# Minibinder design against dynein regulation protein LC7

The target was the bacterial dynein regulation protein LC7, with the sequence: MYQEEFDRISHVLNRLKVDANAKIVFLVDKNGQQIAGAGEIDLVDTTSLASLTAGNVAATDGLARLIGEREFTILFHEGRKDNIHISIVGQRLILVVIFDERSSLGLVRLRVRKASTSVERILNEMEEKAQRVGAGDAASPFAEITDEDIDALFSE

The starting binder was: SVARIQAIAEIIKELLLQLAKLSGDEERLEELAEDILEDSQEIAEEEEDEEEIEEYEADFYLFARDLEEIIASYQ

A model of the two together, with the target as the first chain:
Amino acid sequence: MYQEEFDRISHVLNRLKVDANAKIVFLVDKNGQQIAGAGEIDLVDTTSLASLTAGNVAATDGLARLIGEREFTILFHEGRKDNIHISIVGQRLILVVIFDERSSLGLVRLRVRKASTSVERILNEMEEKAQRVGAGDAASPFAEITDEDIDALFSE
Amino acid sequence: SVARIQAIAEIIKELLLQLAKLSGDEERLEELAEDILEDSQEIAEEEEDEEEIEEYEADFYLFARDLEEIIASYQ
Repeated sequence: MYQEEFDRISHVLNRLKVDANAKIVFLVDKNGQQIAGAGEIDLVDTTSLASLTAGNVAATDGLARLIGEREFTILFHEGRKDNIHISIVGQRLILVVIFDERSSLGLVRLRVRKASTSVERILNEMEEKAQRVGAGDAASPFAEITDEDIDALFSE
Repeated sequence: SVARIQAIAEIIKELLLQLAKLSGDEERLEELAEDILEDSQEIAEEEEDEEEIEEYEADFYLFARDLEEIIASYQ
């Protein structure tokens, strides 16, 4: 049902990886479900990346609420070599960009903003399509995507 | 403001062209310069939310600062 939208999201992530000169671009939902990825994803344990990212966001939601924020929309972890930019797309997705000194935070922020806008448009289209078929929007727009579909994205 | 975003985008373009020559990565950086100008034009035409415009402006400014630092590292 949503293969075309899923392909478009993958294209957006591939463009983000190239345009930000990133090492890895990774999209995961807040439950740790892997959605799509681009770049050097075979050099990292993507199952662990997905679960740790979702856990990081959940934990920092608690910190945000402690100081009166609803959530942090961006998290940035600066490493000695690699950096991790984590942002919320829509209400349910987490976009992860891993980059080093060949790029910069400024470029990554600009390209993530552009990619997030594109992903949000695709998500809105998926929601509208689901409403026309009477599926409702209580569940993830990716509920019809199988584990095999997701695994195929990460095989390369 | 959108006018300031466009002005910063022109500065970013010039910095990217300088970096292209210094680094030898001409095709990618020249294409990026064109993309940045296009992005600034789209924001000027389509974005109406003042808060989003301010956030874009801050991001453009940060990127220009990043580029100045990178270019300086080449001497």

All structures and changes in binding described here were predicted, and none was measured.

Trial 1. With R28->M, L32->K and E52->R, the binder was expected to bind much less tightly than the start, which remained the working design. Binder L32 had rested against target L107, whereas lysine only grazed target V18, D19 and N21. Reversing the charge at position 52 traded a salt bridge with target R113 for one with E120 and a hydrogen bond to T117. These new links apparently could not offset the losses, which included binder F63's contact with target L110.

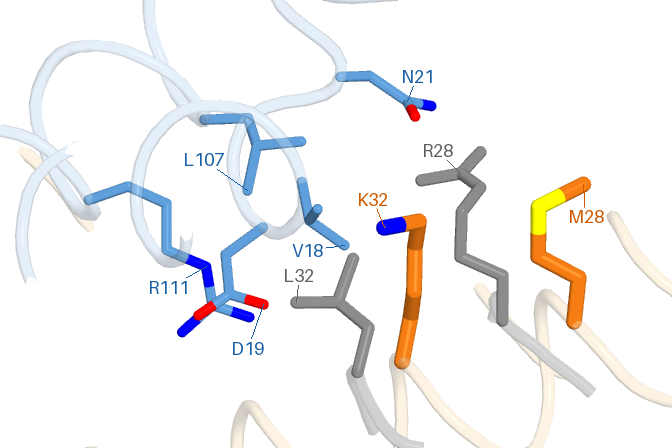
L32->K and R28->M near target D19, N21 and L107, with old side chains gray, new ones orange and target residues blue. Each close-up shows one of several predicted models, with close polar atoms joined by dashes; the discussion ignores those that don't recur across predictions.

Trial 2. The L32->I, D59->N, F63->Y variant, modelled with the target, seemed a far weaker binder. Binder D59 had formed salt bridges with target R109 and R113, and neutral asparagine lost them, though it hydrogen-bonded to R109. Isoleucine left target L107, while tyrosine kept the contacts of the phenylalanine. The lost charge and lost packing were therefore the likelier causes.

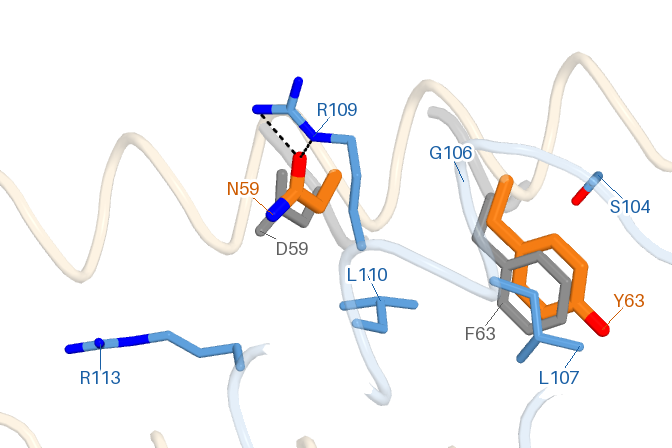
D59->N and F63->Y beside target G106, L107, R109, L110 and R113.

Trial 3. Following E52->V, E55->A and D59->Y, predicted binding was sharply reduced. The variant could not be placed reliably on the target, so its contacts were unknown. All three acids had paired with target R113, and removing them together plausibly left that arginine without a countercharge.

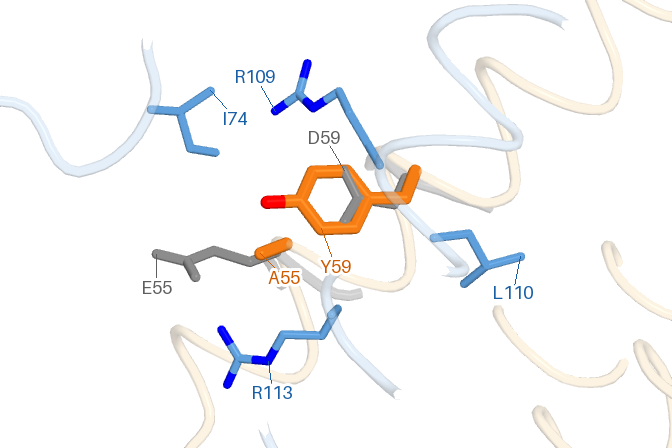
D59->Y and E55->A with target R109, L110 and R113.

Trial 4. Once Q18->E, E38->R and E55->L were introduced, the binder was predicted to bind about as before, and the working design was unchanged. Binder positions 18 and 38 had no lasting contact with the target in either form. Leucine at 55 gave up the salt bridge to target R113 but still lay against it, suggesting that this acid was dispensable while binder E52 and D59 remained.

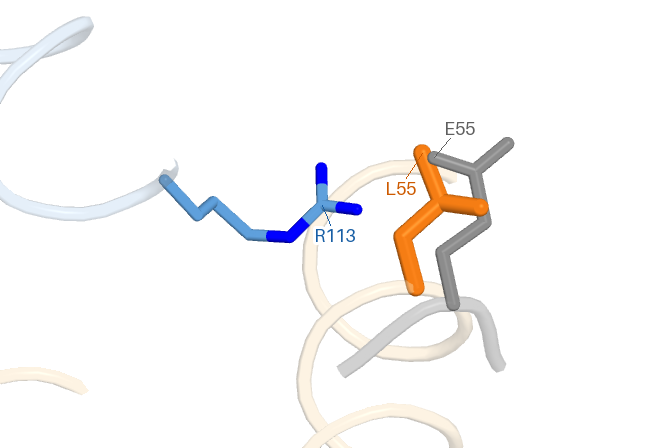
E55->L next to target R113.

Trial 5. With R28->H, L32->M and F63->K, much looser binding was expected, and no dependable model of the complex emerged. Binder F63 had covered target G106, L107 and L110, with binder L32 also meeting L107. A lysine would suit that nonpolar patch poorly, especially among the target's arginines, although its effect could not be separated from the others.

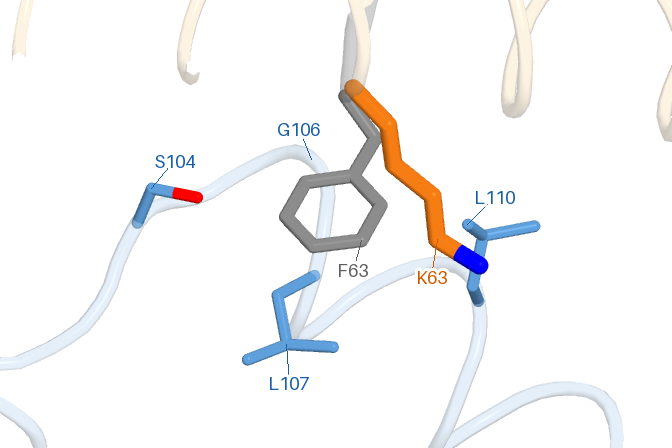
F63->K, superimposed on the working design's pose, with target G106, L107 and L110.

Trial 6. The E46->V, D59->P, F60->M variant appeared a much weaker binder when modelled. Position 46 stayed off the interface, and methionine at 60 still met target L110. Proline lay against target R109 and L110 but could not replace the aspartate's salt bridges. Lacking a backbone NH, it may also have distorted the binder's third helix, which would fit binder E52 losing target R113 and binder F63 losing target L110.

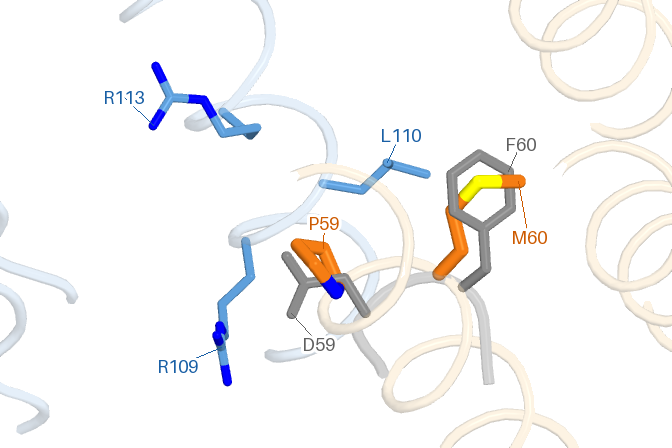
D59->P and F60->M facing target R109, L110 and R113.

Trial 7. Following I36->Y, E52->T and D66->L, computed binding fell steeply, leaving the binder's placement uncertain. Binder D66 had hydrogen-bonded to target S104 and the backbone of G106, where a loop runs into a helix. A carboxylate suits the exposed backbone NH groups at a helix start, and a leucine side chain cannot bond to them. Losing the acid at 52, or adding bulk at 36 near target L110 and R111, may also have contributed.

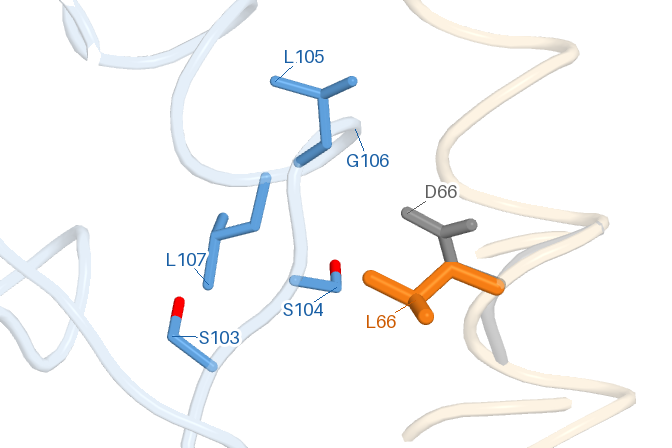
D66->L, overlaid on the working design's pose, near target S104, L105 and G106.

Trial 8. Once it carried R28->N, D59->M and L62->Y, the binder was predicted to hold the target far more loosely. Methionine contacted target L110 and R113 but offered no countercharge. Binder L62 had nestled against target L105 and G106, whereas the larger tyrosine only brushed R109. Both losses probably mattered more than that of binder R28's faint contact with target N21.

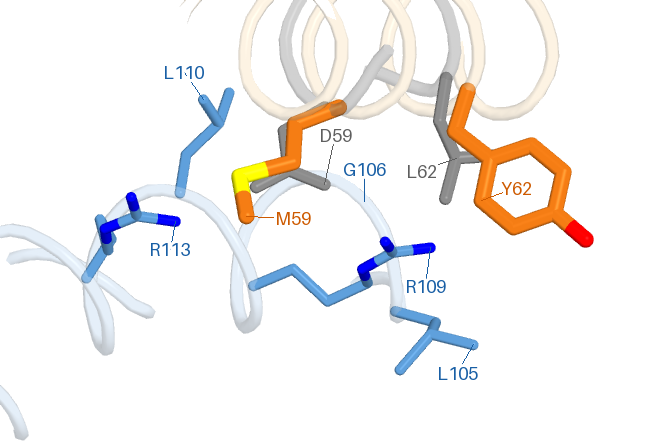
D59->M and L62->Y with target L105, G106, R109, L110 and R113.

Trial 9. With D35->E, E55->D and Y56->D, the binder was expected to bind less tightly. Glutamate at 35 gained a salt bridge to target R111 while staying near the like-charged target D19, and aspartate at 56 gained one to target R113. However, the tyrosine's packing against R113 was gone, and the shortened acid at 55 scarcely reached it. Extra charge pairs seemingly did not make up for uncovering that arginine.

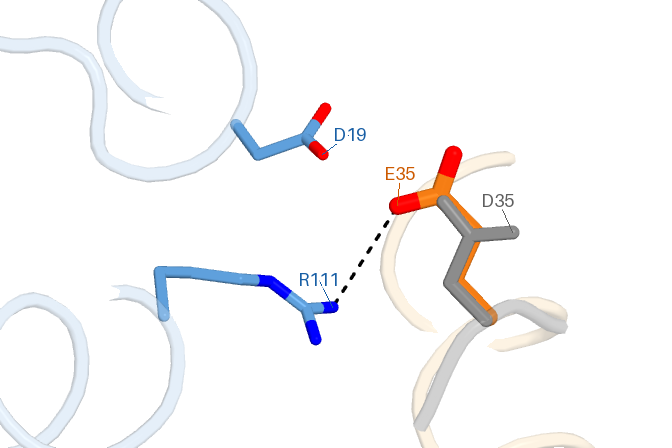
D35->E near target D19 and R111.

Trial 10. The E50->A, E55->A, I70->M variant, modelled in the complex, seemed a stronger binder and became the working design. Position 50 had no stable target contact, alanine at 55 lost the salt bridge and most of the contact with target R113, and methionine at 70 only skimmed target E101. These contacts did not explain the gain. Alanine's preference for helices may have helped, but no replacement was tested alone.

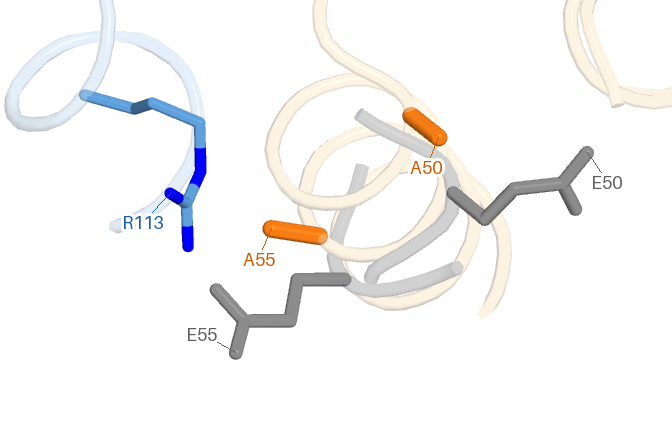
E55->A and E50->A, shown with target R113.

Trial 11. Following D35->E, Y61->E and E69->R, predicted binding was essentially unaltered from the new working design, and none was carried forward. Binder E35 again paired with target R111 while sitting close to target D19, so attraction and repulsion may have cancelled. Binder positions 61 and 69 stayed out of the interface.

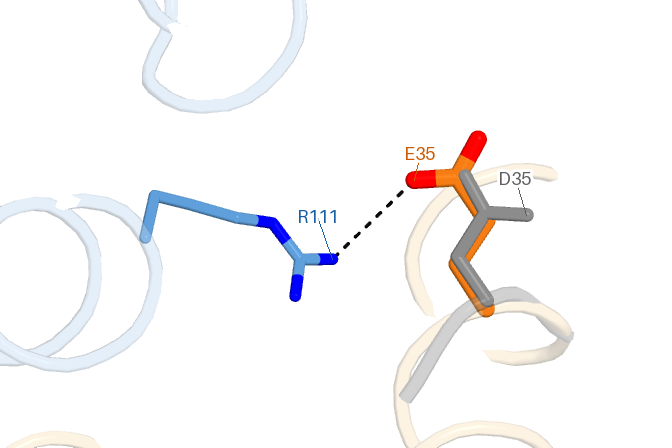
D35->E beside target R111.

Trial 12. Once L32->Y, D59->Q and F63->M were made, the binder was predicted to bind far more loosely, with no trustworthy arrangement on the target. The replacements removed the charge that had engaged target R109 and R113 and reshaped both side chains that had covered target L107. Either change could have been responsible.

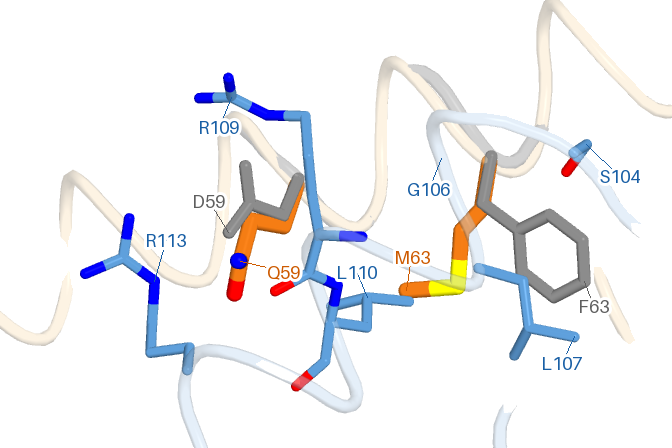
D59->Q and F63->M, placed on the working design's pose, with target L107, R109, L110 and R113.

Trial 13. With L32->I, E52->R and Y56->F, the binder was expected to bind much less tightly. Arginine at 52 again abandoned target R113 for E120, and isoleucine, branched closer to the backbone than leucine, made only glancing contact with target L107. Binder L62 also shifted from target L105 to R109. Phenylalanine preserved the packing against target R113 and added K114, making it the least likely cause.

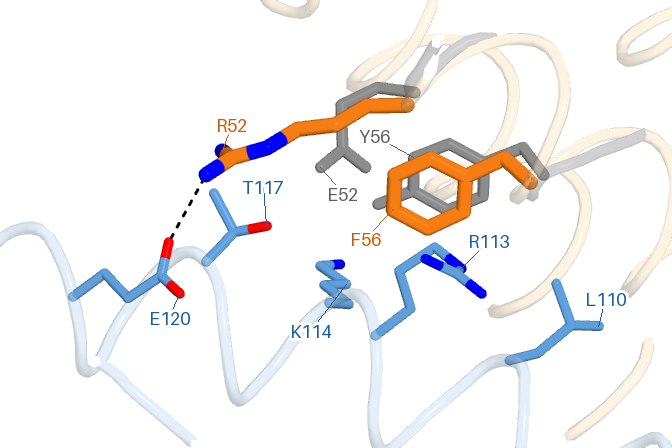
Y56->F and E52->R near target R113, K114, T117 and E120.

Trial 14. The modelled D59->Q, F60->Y, M70->A variant looked a far weaker binder. Glutamine lay along target L110 and R113 without the aspartate's salt bridges, and binder L62 lost its hold on target L105 and G106. Tyrosine still met target L110, and alanine gave up only a marginal contact with target E101, so suspicion again fell on position 59.

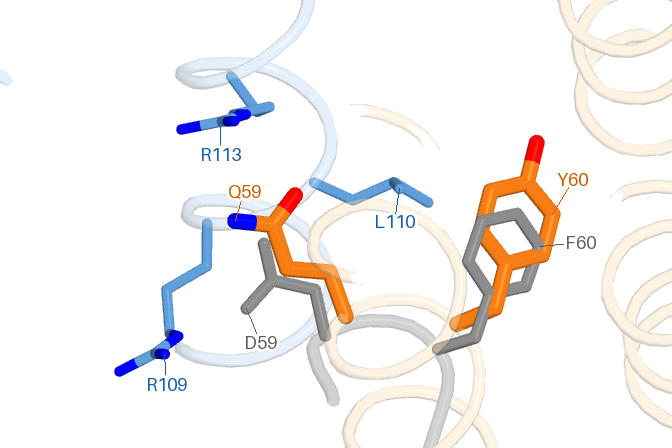
D59->Q and F60->Y opposite target R109, L110 and R113.

Trial 15. Following D39->I, F60->M and F63->L, computed binding was greatly reduced. Binder D39 had formed salt bridges with target R111 and K114, which isoleucine exchanged for packing against L110 and R111. Methionine at 60 retained target L110, but the smaller leucine at 63 no longer reached it. New contacts from binder R28 and Y56 apparently did not compensate for losing an acid and two aromatic rings.

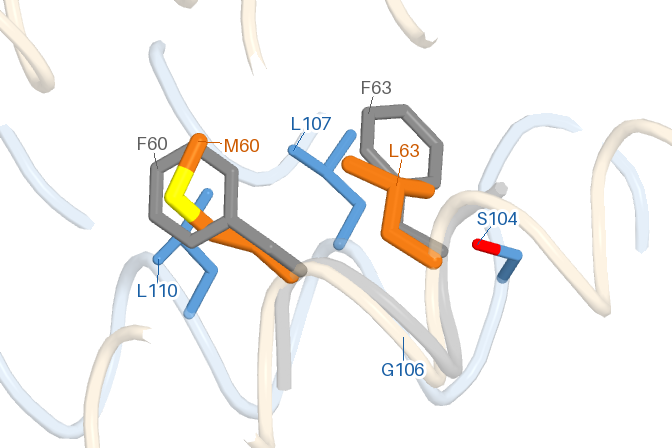
F63->L and F60->M beside target G106, L107 and L110.

Trial 16. Once given D35->N, E52->N and L62->P, the binder was predicted to bind much more weakly. Asparagine at 35 made only faint contacts, and asparagine at 52 lost the salt bridge to target R113. Proline left target L105 and hardly reached G106. It may also have disturbed the third helix, since binder D59 stopped packing against target R109.

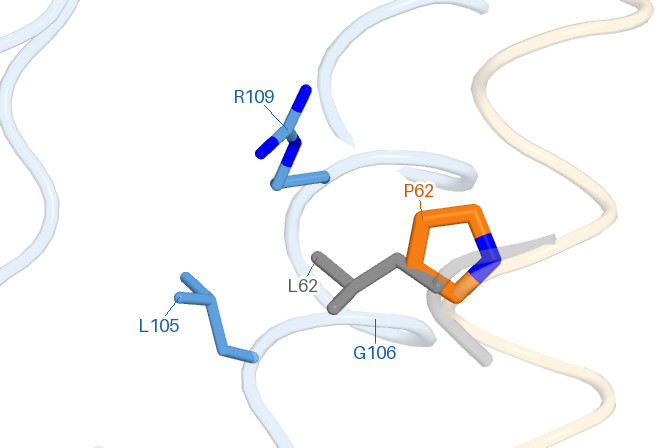
L62->P with target L105, G106 and R109.

Trial 17. With I11->E, D35->Q and Y61->E, the binder was expected to bind more tightly, and this became the working design. Neither 11 nor 61 engaged the target, but glutamine at 35 hydrogen-bonded to target R111, which the aspartate had only grazed. Trial 11 had combined Y61->E with glutamate at 35 to no benefit, so glutamine may have helped by reaching R111 without repelling target D19. A contribution from the other replacements could not be excluded.

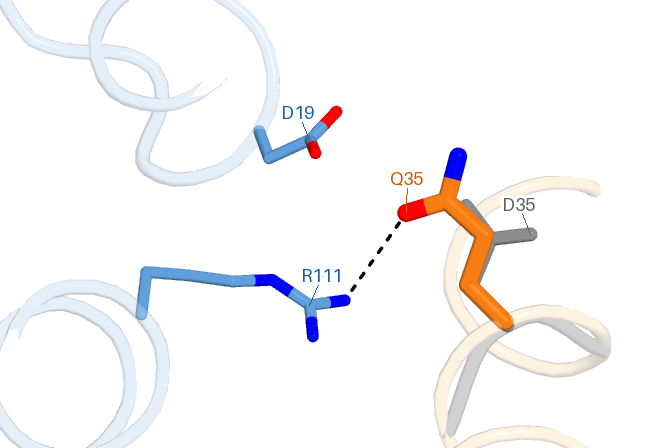
D35->Q near target D19 and R111.

Trial 18. The Q35->E, D59->S, F63->Y variant, modelled with the target, seemed a much weaker binder and was not kept. Glutamate paired with target R111 but brought negative charge back beside target D19. Serine retained only the contact with target L110, losing the salt bridges to R109 and R113, and this time tyrosine at 63 lost L110. Each change could have contributed.

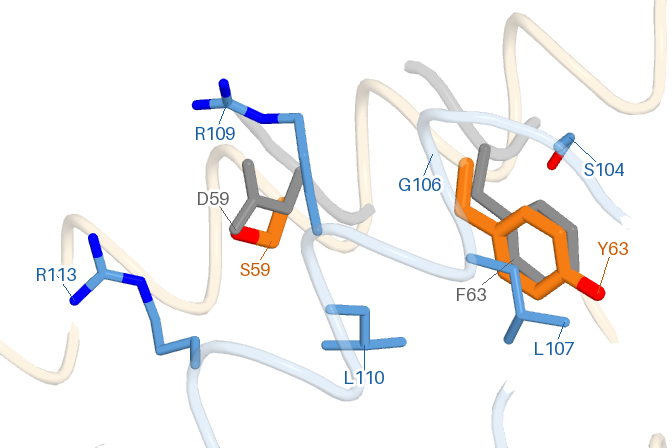
F63->Y and D59->S with target G106, L107, R109, L110 and R113.

The best design was that of trial 17, which combined E50->A, E55->A and I70->M with I11->E, D35->Q and Y61->E. It was predicted to bind better than the start, with a confidently modelled interface.

Its sequence was: SVARIQAIAEEIKELLLQLAKLSGDEERLEELAEQILEDSQEIAEEEEDAEEIEAYEADFELFARDLEEMIASYQ

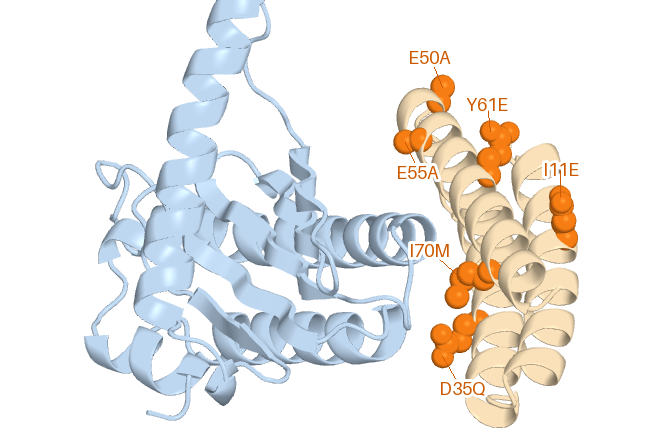
The final complex, with the target pale blue, the binder pale orange and side chains that differ from the start as orange spheres.

The predictions favored a binder whose second and third helices covered a nonpolar patch on a target helix and met the surrounding basic residues with acids. Binder L32, F60, L62 and F63 supplied the leucines and aromatic rings over target L105, G106, L107 and L110. Binder D59 paired with target R109 and R113, while binder E52 added charge and Y56 added packing at R113. Binder D39 paired with target R111 and K114, binder E42 also engaged K114, and binder D66 hydrogen-bonded at target S104 and G106. At binder position 35, near both target R111 and the acidic D19, neutral glutamine appeared preferable, and position 55 did not need an acid.

The predictions disfavored variants that put lysine into the nonpolar patch, reshaped L32, L62 or F63, placed proline in the third helix, or removed the acids at 39, 52, 59 or 66. Because replacements always came in groups, these preferences were inferences. The most repeated evidence concerned binder D59, since every variant lacking it was predicted to bind far more weakly.